The site on Pseudomonas aeruginosa PilI poses a mixed chemical problem. Its strands and loops place leucine, valine, proline and phenylalanine beside charged side chains and exposed backbone, so a binder has to cover nonpolar surface without stranding the polar groups around it.

Target sequence: MSDVQTPFQLLVDIDQRCRRLAAGLPAQQEAVQSWSGIGFRMGGRFFVAPMGEVGEVLHEPRYTQLPGVKTWVKGVANVRGRLLPIMDLCGFLGTELSPLRKQRRVLVVEHLDVFAGLIVDEVFGMQHFPVDTFSEQLPPLEAALQPFIHGVFHREQPWLVFSPHALAQHQGFLDVAV

Starting nanobody (VHH): DVQLVESGGGLVQAGGSLRLSCAASGFTIGNMFMYWGRQAPGKGREWVSGILNPSSLIYYASSVKGRFTISRDNAKNTLYLQMNNLKPEDTALYYCATIVPAPDDPYSTEEYWGQGTQVTVSS

Predicted complex (target, then binder):
Amino acid sequence: MSDVQTPFQLLVDIDQRCRRLAAGLPAQQEAVQSWSGIGFRMGGRFFVAPMGEVGEVLHEPRYTQLPGVKTWVKGVANVRGRLLPIMDLCGFLGTELSPLRKQRRVLVVEHLDVFAGLIVDEVFGMQHFPVDTFSEQLPPLEAALQPFIHGVFHREQPWLVFSPHALAQHQGFLDVAV
Amino acid sequence: DVQLVESGGGLVQAGGSLRLSCAASGFTIGNMFMYWGRQAPGKGREWVSGILNPSSLIYYASSVKGRFTISRDNAKNTLYLQMNNLKPEDTALYYCATIVPAPDDPYSTEEYWGQGTQVTVSS
């Protein structure tokens, strides 16, 4: 017997973890399953975050700088009375944010004890992919990216499945001091 | 009124320990950025350690990492700095600080400092 773990099974595992945060969707069963996530861009690459791993998307807020933090930790922002640490995700990964500041967005992530906003170059909103376009075989990736990428959807260009929850648990991301 | 009051400073021999307290009033510390800084005589201010909400992000200056521990007790509304293995170069006025949401603007912040507590480490 060939024990092939299909790309669909991997997507179901990711999707089920996200759905524990989303209410009561009916089970899907038809021929071709669709997978959905929040599409975004960093450093010329296209990414999609699983549904439920991003709480909201904001314009880049004003932030107050913090003492003694790495340059990719931009500061804290007041968002409707709640302090949100603001992180330059491009800078953390070793790239630079796009100079097109009006396109930048902040992905709000809340996972376990981590509440943070991730600045990215652009957000495309919800993206839908047929599951048969998914692959666990990743293209060559920078070492900095590898811990956060769960797979890829193949379209006109690859869309890398990026997990904000994996980022929120990563020691390099949590180690904010210079 | 936001107030921060430090205590626990004093004179201690090198290798000794002190625990600093920062009692906060006028706000609840549990969701705020708080940090300790210090200023040695004739020198500029130096950051020491910070703690971010919801308290999962804690960080230290390299000069104190492994010797100092920042913590807070939300029930007592108090920030702490445990200082172990003190060295003469740790001699400074230690102060706590906070960044809080501005009460009249849901998108801006205000920063407050305490007056500090003196720590003197003798050889």

Nothing here comes from an experiment: the structures and all effects on binding are computed. Numbering is sequential along each chain and follows no antibody scheme. PilI residues are marked "target", and all others belong to the binder.

In the starting model, F33, Y35, W47 and Y59 gather around the loop containing target P67. CDR2 also reaches target D113, while CDR3 runs past target T64, N78 and R80. Each mutant is made from the best design so far, the incumbent, and compared with it.

## Mutant 1: N31D/S55A

N31D/S55A leaves predicted binding essentially unchanged, and the starting design remains the incumbent. In CDR1, residue 31 only grazes target L83, whether amide or acid. In CDR2, S55 has no stable partner, whereas A55 lies against target V114 and forms a main-chain hydrogen bond with target D113. Its neighbor S56 loses its packing against that aspartate, which may offset the gain.

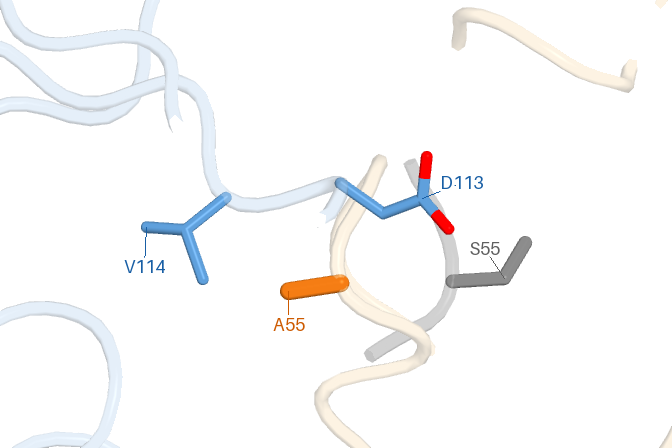
S55A beside target D113 and V114, with the old binder laid onto the new pose, the old side chain gray, the new one orange and target residues blue. In every panel, a dashed line is a polar contact in that particular model; the text goes by what most predictions agree on, which may be fewer bonds.

## Mutant 2: P54K/Y59W/Y107D

The calculation disfavors P54K/Y59W/Y107D. K54 trades proline's contact with target D113 for target F115 and a salt bridge to target E110, but brings its positive charge near target R82. W59 keeps the hydrogen bond to the backbone of target P67 while losing target G68. In CDR3, D107 gives up the tyrosine's contact with target R80. Any of these costs could outweigh the salt bridge.

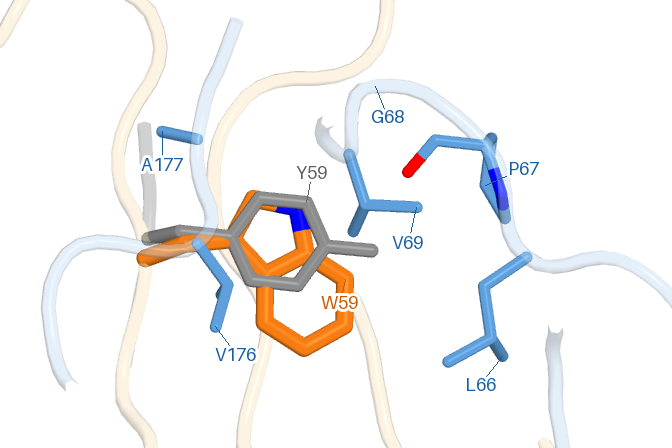
Y59W with target L66 to V69, V176 and A177.

## Mutant 3: Y59L

Y59L ranks lower than the incumbent. This CDR2 tyrosine hydrogen-bonds to the backbone of target P67 and spreads across target G68, V69, V176 and A177. Leucine retains only the valines. The position therefore seems to need more than hydrophobicity, probably the reach of a ring together with a hydrogen-bond donor.

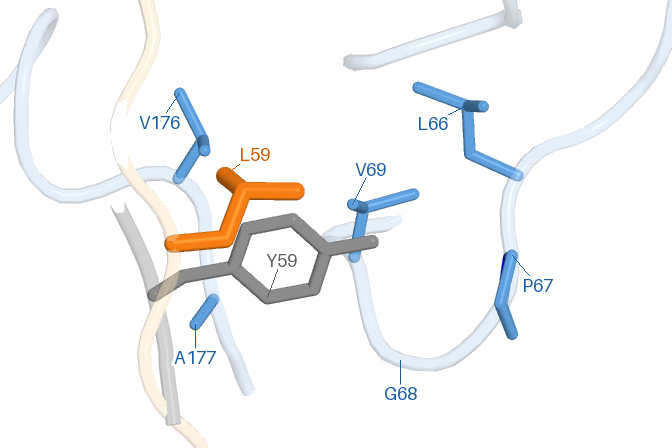
Y59L among target P67, G68, V69, V176 and A177.

## Mutant 4: N53E

The predicted effect of N53E is neutral. The CDR2 asparagine hydrogen-bonds to the backbone of target L83, while glutamate, which has no side-chain donor, merely brushes target P85. Nearby, P54 moves onto target P85 and S55 bonds to the backbone of target F115, so the loop may be compensating.

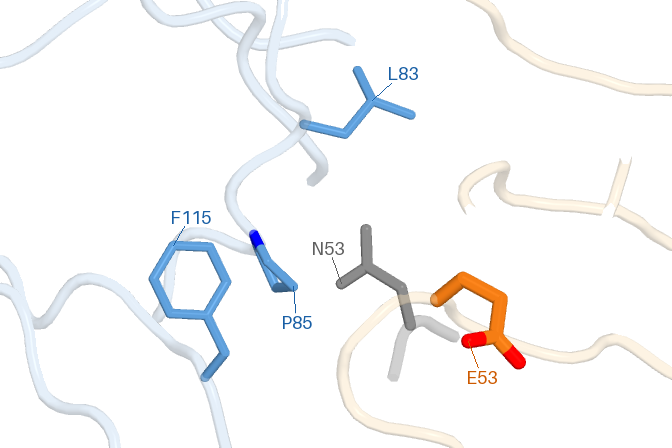
N53E near target L83, P85 and F115.

## Mutant 5: N31W/N53Y/Y107W

N31W/N53Y/Y107W probably underperforms in silico. W31 reaches target R82, and W107 adds target V79 to the existing contact with target R80. Y53 replaces the bond to target L83 with bonds to target R82 and E110, and rests against target F115. These richer contacts do not explain the result.

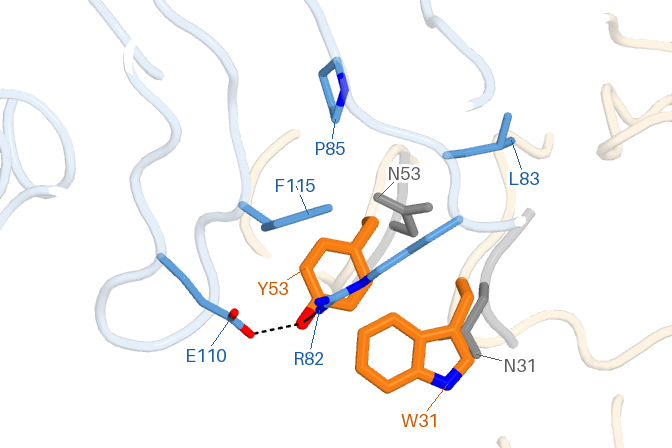
N53Y and N31W with target R82, L83, P85, E110 and F115.

## Mutant 6: S108G/T109V

Predicted binding is reduced by S108G/T109V in CDR3. G108 loses the backbone hydrogen bond that serine makes to target N78, perhaps because glycine loosens the loop. Valine is about the size of threonine and still touches target T64, but has no hydroxyl to bond with it. The polar losses come together, so their costs cannot be separated.

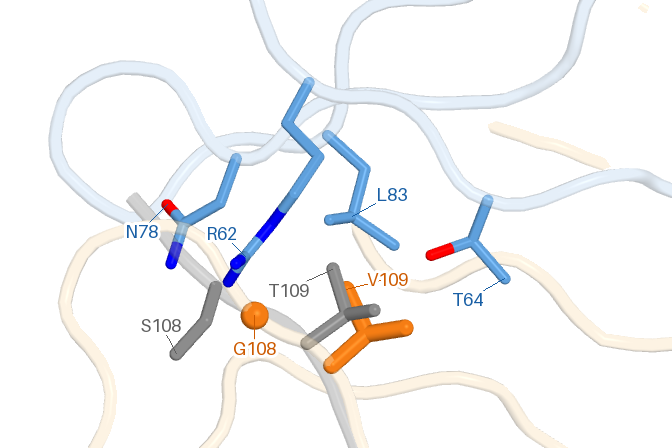
T109V and S108G facing target R62, T64, N78 and L83.

## Mutant 7: Y35W

Y35W ranks level with the incumbent. Either ring at this CDR1 position sits against target P67, a common pairing of an aromatic face with proline. The larger indole finds no additional partner, which may be why it offers no advantage.

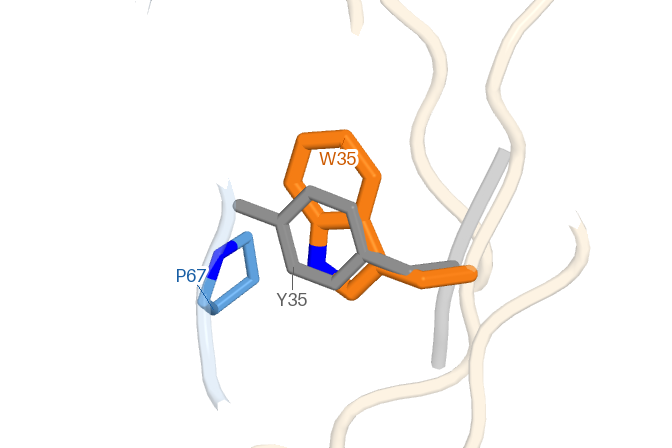
Y35W against target P67.

## Mutant 8: A102S/Y107E

A102S/Y107E is strongly disfavored by the calculation. Residue 102 stays at the fringe of target N78. E107 loses the ring's contact with target R80 and only skims target R62 and N78, forming no salt bridge. The whole pose shifts, with F33 leaving target L66 and P67 and the framework residue W47 also leaving that proline. This wider disruption may account for the size of the penalty.

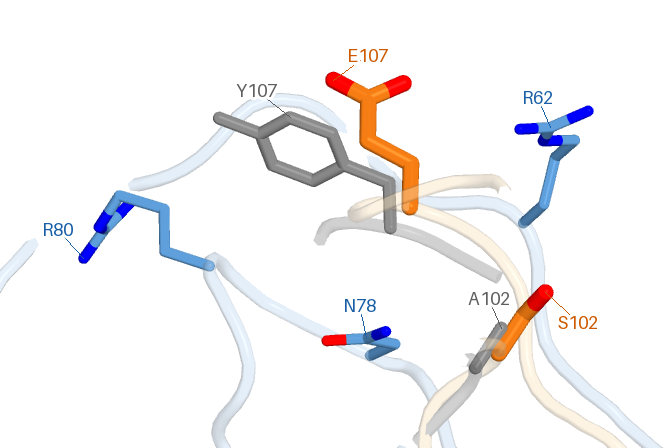
Y107E and A102S near target R62, N78 and R80.

## Mutant 9: P54Y/S56K

With P54Y/S56K, predicted binding is about the same. Y54 keeps proline's contact with target D113, adds target F115 and hydrogen-bonds to target R82. K56 gives up serine's bond to the backbone of target D113 and lies along target V114 and L174. Gains and losses in CDR2 may cancel.

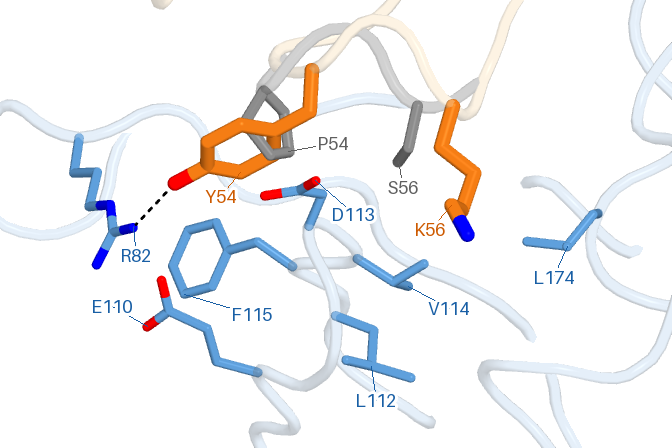
P54Y and S56K with target R82, D113, V114, F115 and L174.

## Mutant 10: N31D/S56G

The predicted effect of N31D/S56G is probably negative. D31 remains marginal to target L83. G56 loses serine's side-chain interactions with target D113 and bonds to it through the main chain. Elsewhere, F33 and Y35 come off target P67 and W47 off target G68, suggesting a poorer fit around that loop.

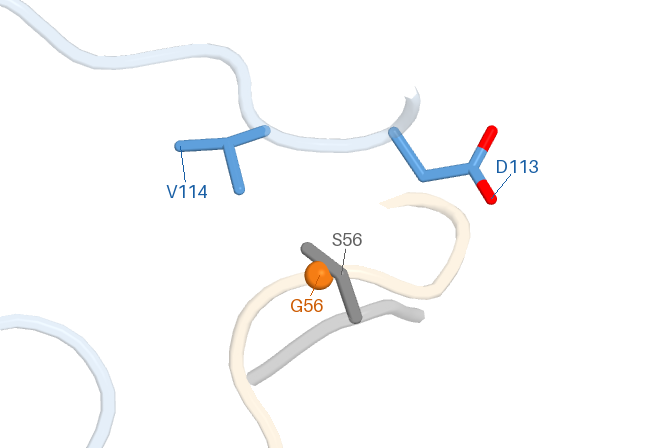
S56G beside target D113 and V114.

## Mutant 11: N53E/P54S/S55A

N53E/P54S/S55A outperforms the starting design in silico and becomes the incumbent. E53 loses the bond to target L83, and S54 touches target D113 more lightly than proline does. A55, replacing an unengaged serine, settles against target P85 and F115, a nonpolar surface suited to a methyl group. N53E and S55A each appear in an earlier neutral mutant, so the benefit may depend on the combination, with removal of the proline letting CDR2 reseat.

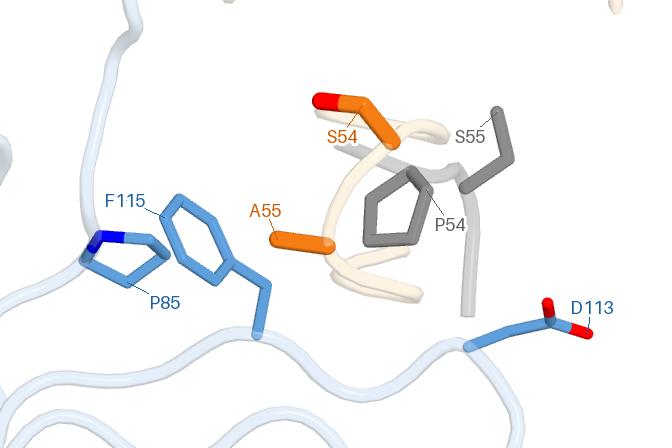
P54S and S55A with target P85, D113 and F115.

## Mutant 12: F33I/A55V/L57Y

F33I/A55V/L57Y ranks far below the new incumbent. I33 keeps target L66 but exchanges target P67 for target L83. V55 leaves target F115 and reaches target M87 and V176. Y57 extends beyond leucine's contact with target V176 to target V69, A177 and the backbone of target P67. Meanwhile, L52 loses target P85 and the S56 side chain loses its bond to target D113. Added bulk may displace CDR2, although the missing ring at 33 could matter as much.

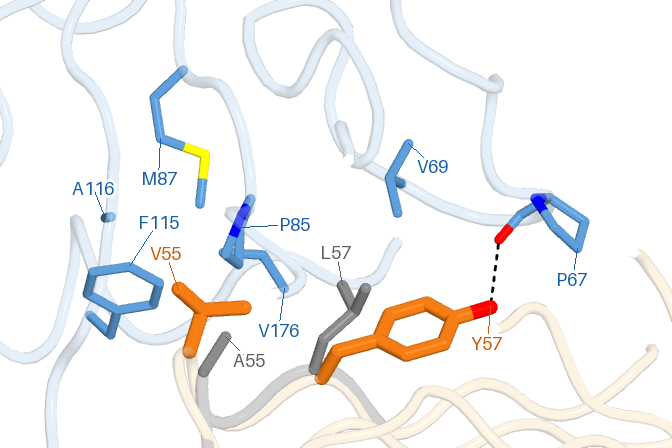
A55V and L57Y near target P67, V69, P85, M87, F115 and V176, with the old binder laid onto the new pose.

## Mutant 13: D105S

The calculation is indifferent to D105S. The backbone hydrogen bonds from residue 105 and P106 to target N78 disappear, while Y107 gains contact with target R62. This part of the CDR3 network appears to tolerate some rearrangement.

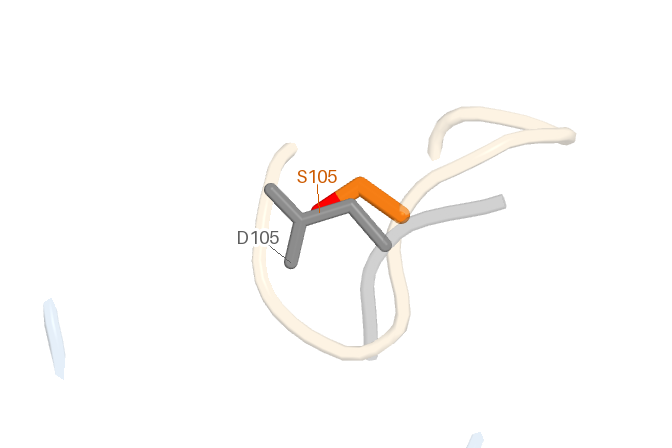
D105S, with no target residue close enough to be drawn.

## Mutant 14: S54G

S54G makes no appreciable difference to predicted binding. Serine and glycine both have only glancing contact with target R82, D113 and F115. The hydroxyl seems to contribute little, and the incumbent keeps S54.

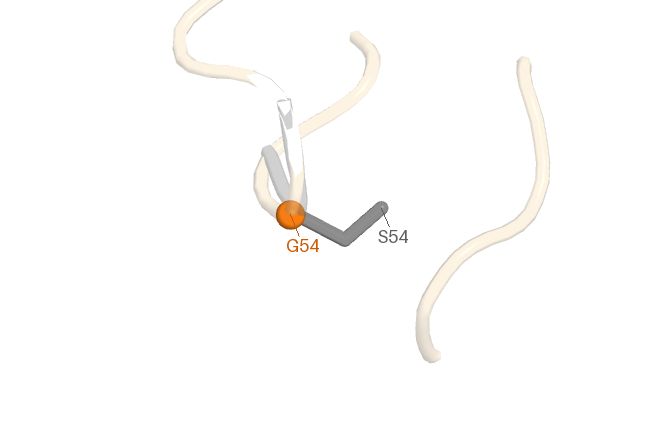
S54G, with no target residue near enough to show.

## Mutant 15: S56V/P101H

S56V/P101H has a large negative predicted effect. V56 still touches target D113 but loses serine's side-chain and main-chain hydrogen bonds to it, and A55 lifts off target P85 and F115. In CDR3, H101 keeps target N78 and G81 but loses proline's contact with target L83. A branched residue may distort CDR2, and removing proline may loosen CDR3, but neither mutation is tested alone.

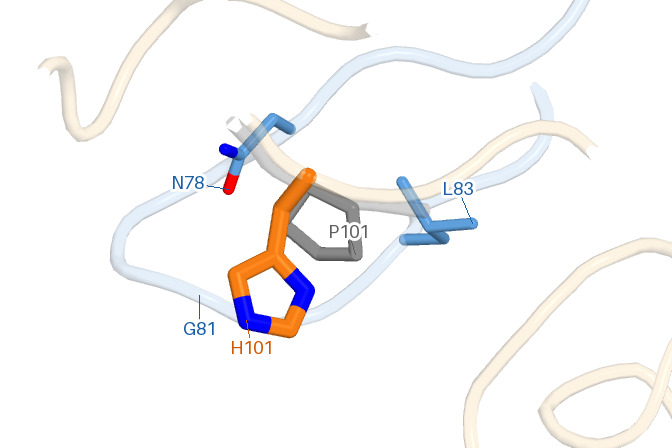
P101H beside target N78, G81 and L83.

## Mutant 16: S56G

On its own, S56G is favored by the calculation and is carried forward. Glycine sheds serine's side-chain contacts with target D113 but retains the main-chain bond, and A55 gains a main-chain bond to target F115. Glycine's conformational freedom plausibly lets the backbones pair more closely. The same mutation is part of the probably disfavored mutant 10, so its value may depend on the remodeled residues 53 to 55, or on the absence of N31D.

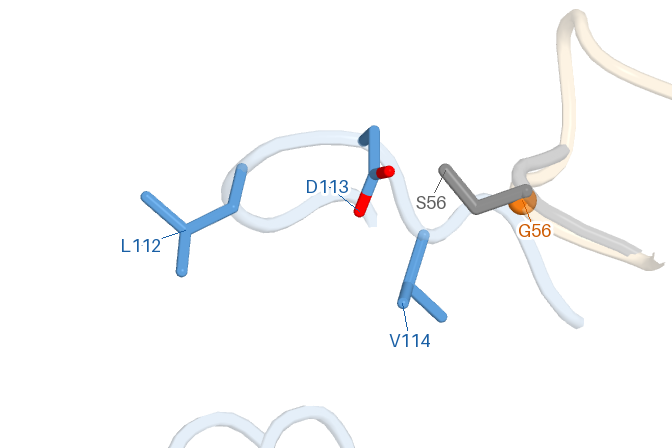
S56G alongside target L112, D113 and V114.

## Mutant 17: E111Q

E111Q ranks about even with the incumbent, which stays as it is. The CDR3 glutamate has no persistent target contact, and glutamine only just reaches target T64. L52 gains target L83 while D105 loses a salt bridge to target R62, with no evident net benefit.

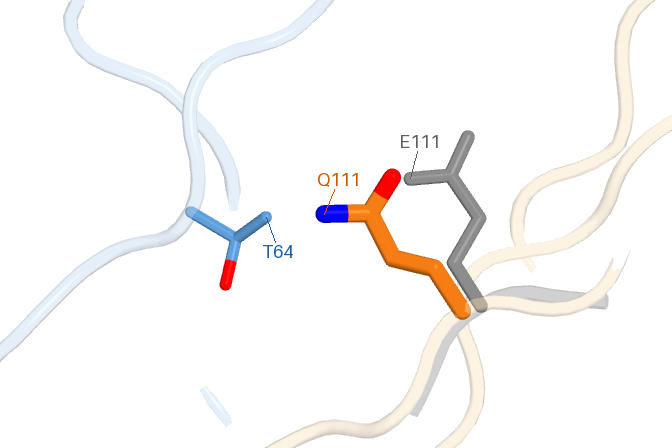
E111Q near target T64.

## Mutant 18: Y59W/S108W/T109H

Predicted binding is sharply reduced by Y59W/S108W/T109H. The three positions keep their hydrogen bonds to target P67, N78 and T64, respectively. W59 gains target L66 but no longer lies against target P67 or V176, W108 adds target R62, and H109 presses against target T64. Farther away, Y35 loses target P67, and A55 loses both its packing and its backbone bond with target F115. The larger side chains may fit locally at the expense of the overall seating.

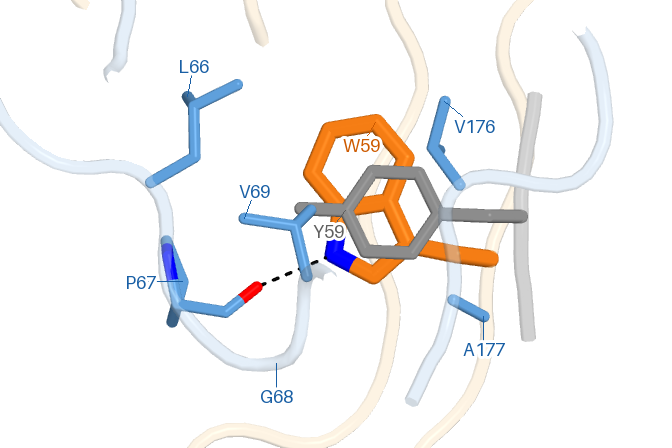
Y59W surrounded by target L66 to V69, V176 and A177.

## Mutant 19: M32A/E111Q

M32A/E111Q ranks higher and becomes the incumbent. In CDR1, residue 32 only grazes target L83 before and after, and Q111 again comes just within reach of target T64. L52 gains target L83, as it does with E111Q alone, and P101 loses target N78. Because E111Q is neutral by itself, the gain seems to require M32A, alone or in combination. The contacts do not show why.

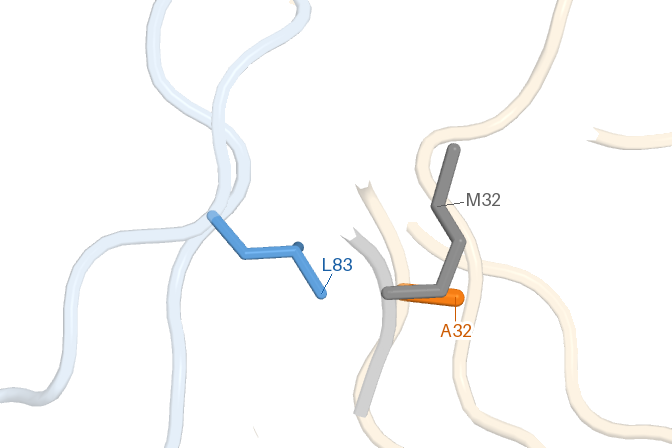
M32A next to target L83.

## The resulting design

The best design carries M32A/N53E/P54S/S55A/S56G/E111Q. It ranks far higher than the start, and its interface is predicted with confidence.

Final sequence: DVQLVESGGGLVQAGGSLRLSCAASGFTIGNAFMYWGRQAPGKGREWVSGILESAGLIYYASSVKGRFTISRDNAKNTLYLQMNNLKPEDTALYYCATIVPAPDDPYSTEQYWGQGTQVTVSS

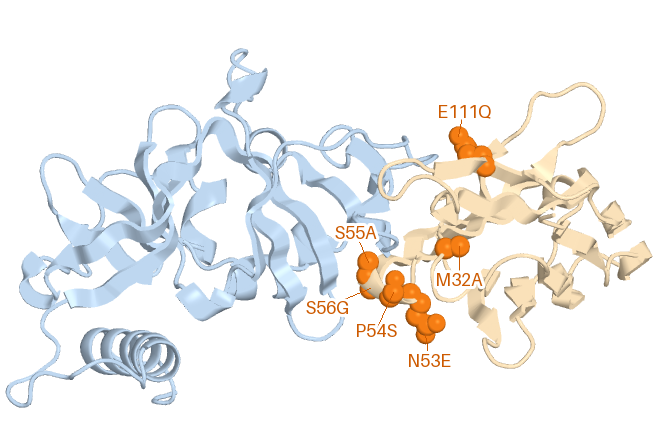
The whole final complex, with the target pale blue, the binder pale orange and the side chains that differ from the start as orange spheres.

## What PilI wants from a binder

The predictions favor an aromatic cluster of F33, Y35, W47 and Y59 around target L66 to V69. Position 35 accepts tryptophan. Position 59 does best with tyrosine, which bonds to the backbone of target P67 while reaching target V176 and A177. Leucine there is disfavored, as are both combinations containing tryptophan.

In CDR2, the predictions favor small residues that allow backbone pairing: alanine at 55 against target P85 and F115 and, in the remodeled loop, glycine at 56 against target D113. L52 and L57 flank them with nonpolar contacts, while positions 53 and 54 are more permissive.

In CDR3, the favored arrangement sets the nonpolar I99 against target T64 and V76, and P101 against target G81 and L83. The loop's backbone bonds to target N78 and R80, and the T109 hydroxyl to target T64. Tyrosine is the safest choice at 107. Its contact with target R80 can lapse without penalty, but both mutants with an acid there rank lower, despite the nearby arginines.

The predictions argue against stripping the hydrogen bonds at 108 and 109 together, and against enlarging several interface residues merely to add contacts. The largest predicted losses all coincide with disturbed seating at target P67 or F115, so those contacts are the first to check in a new variant.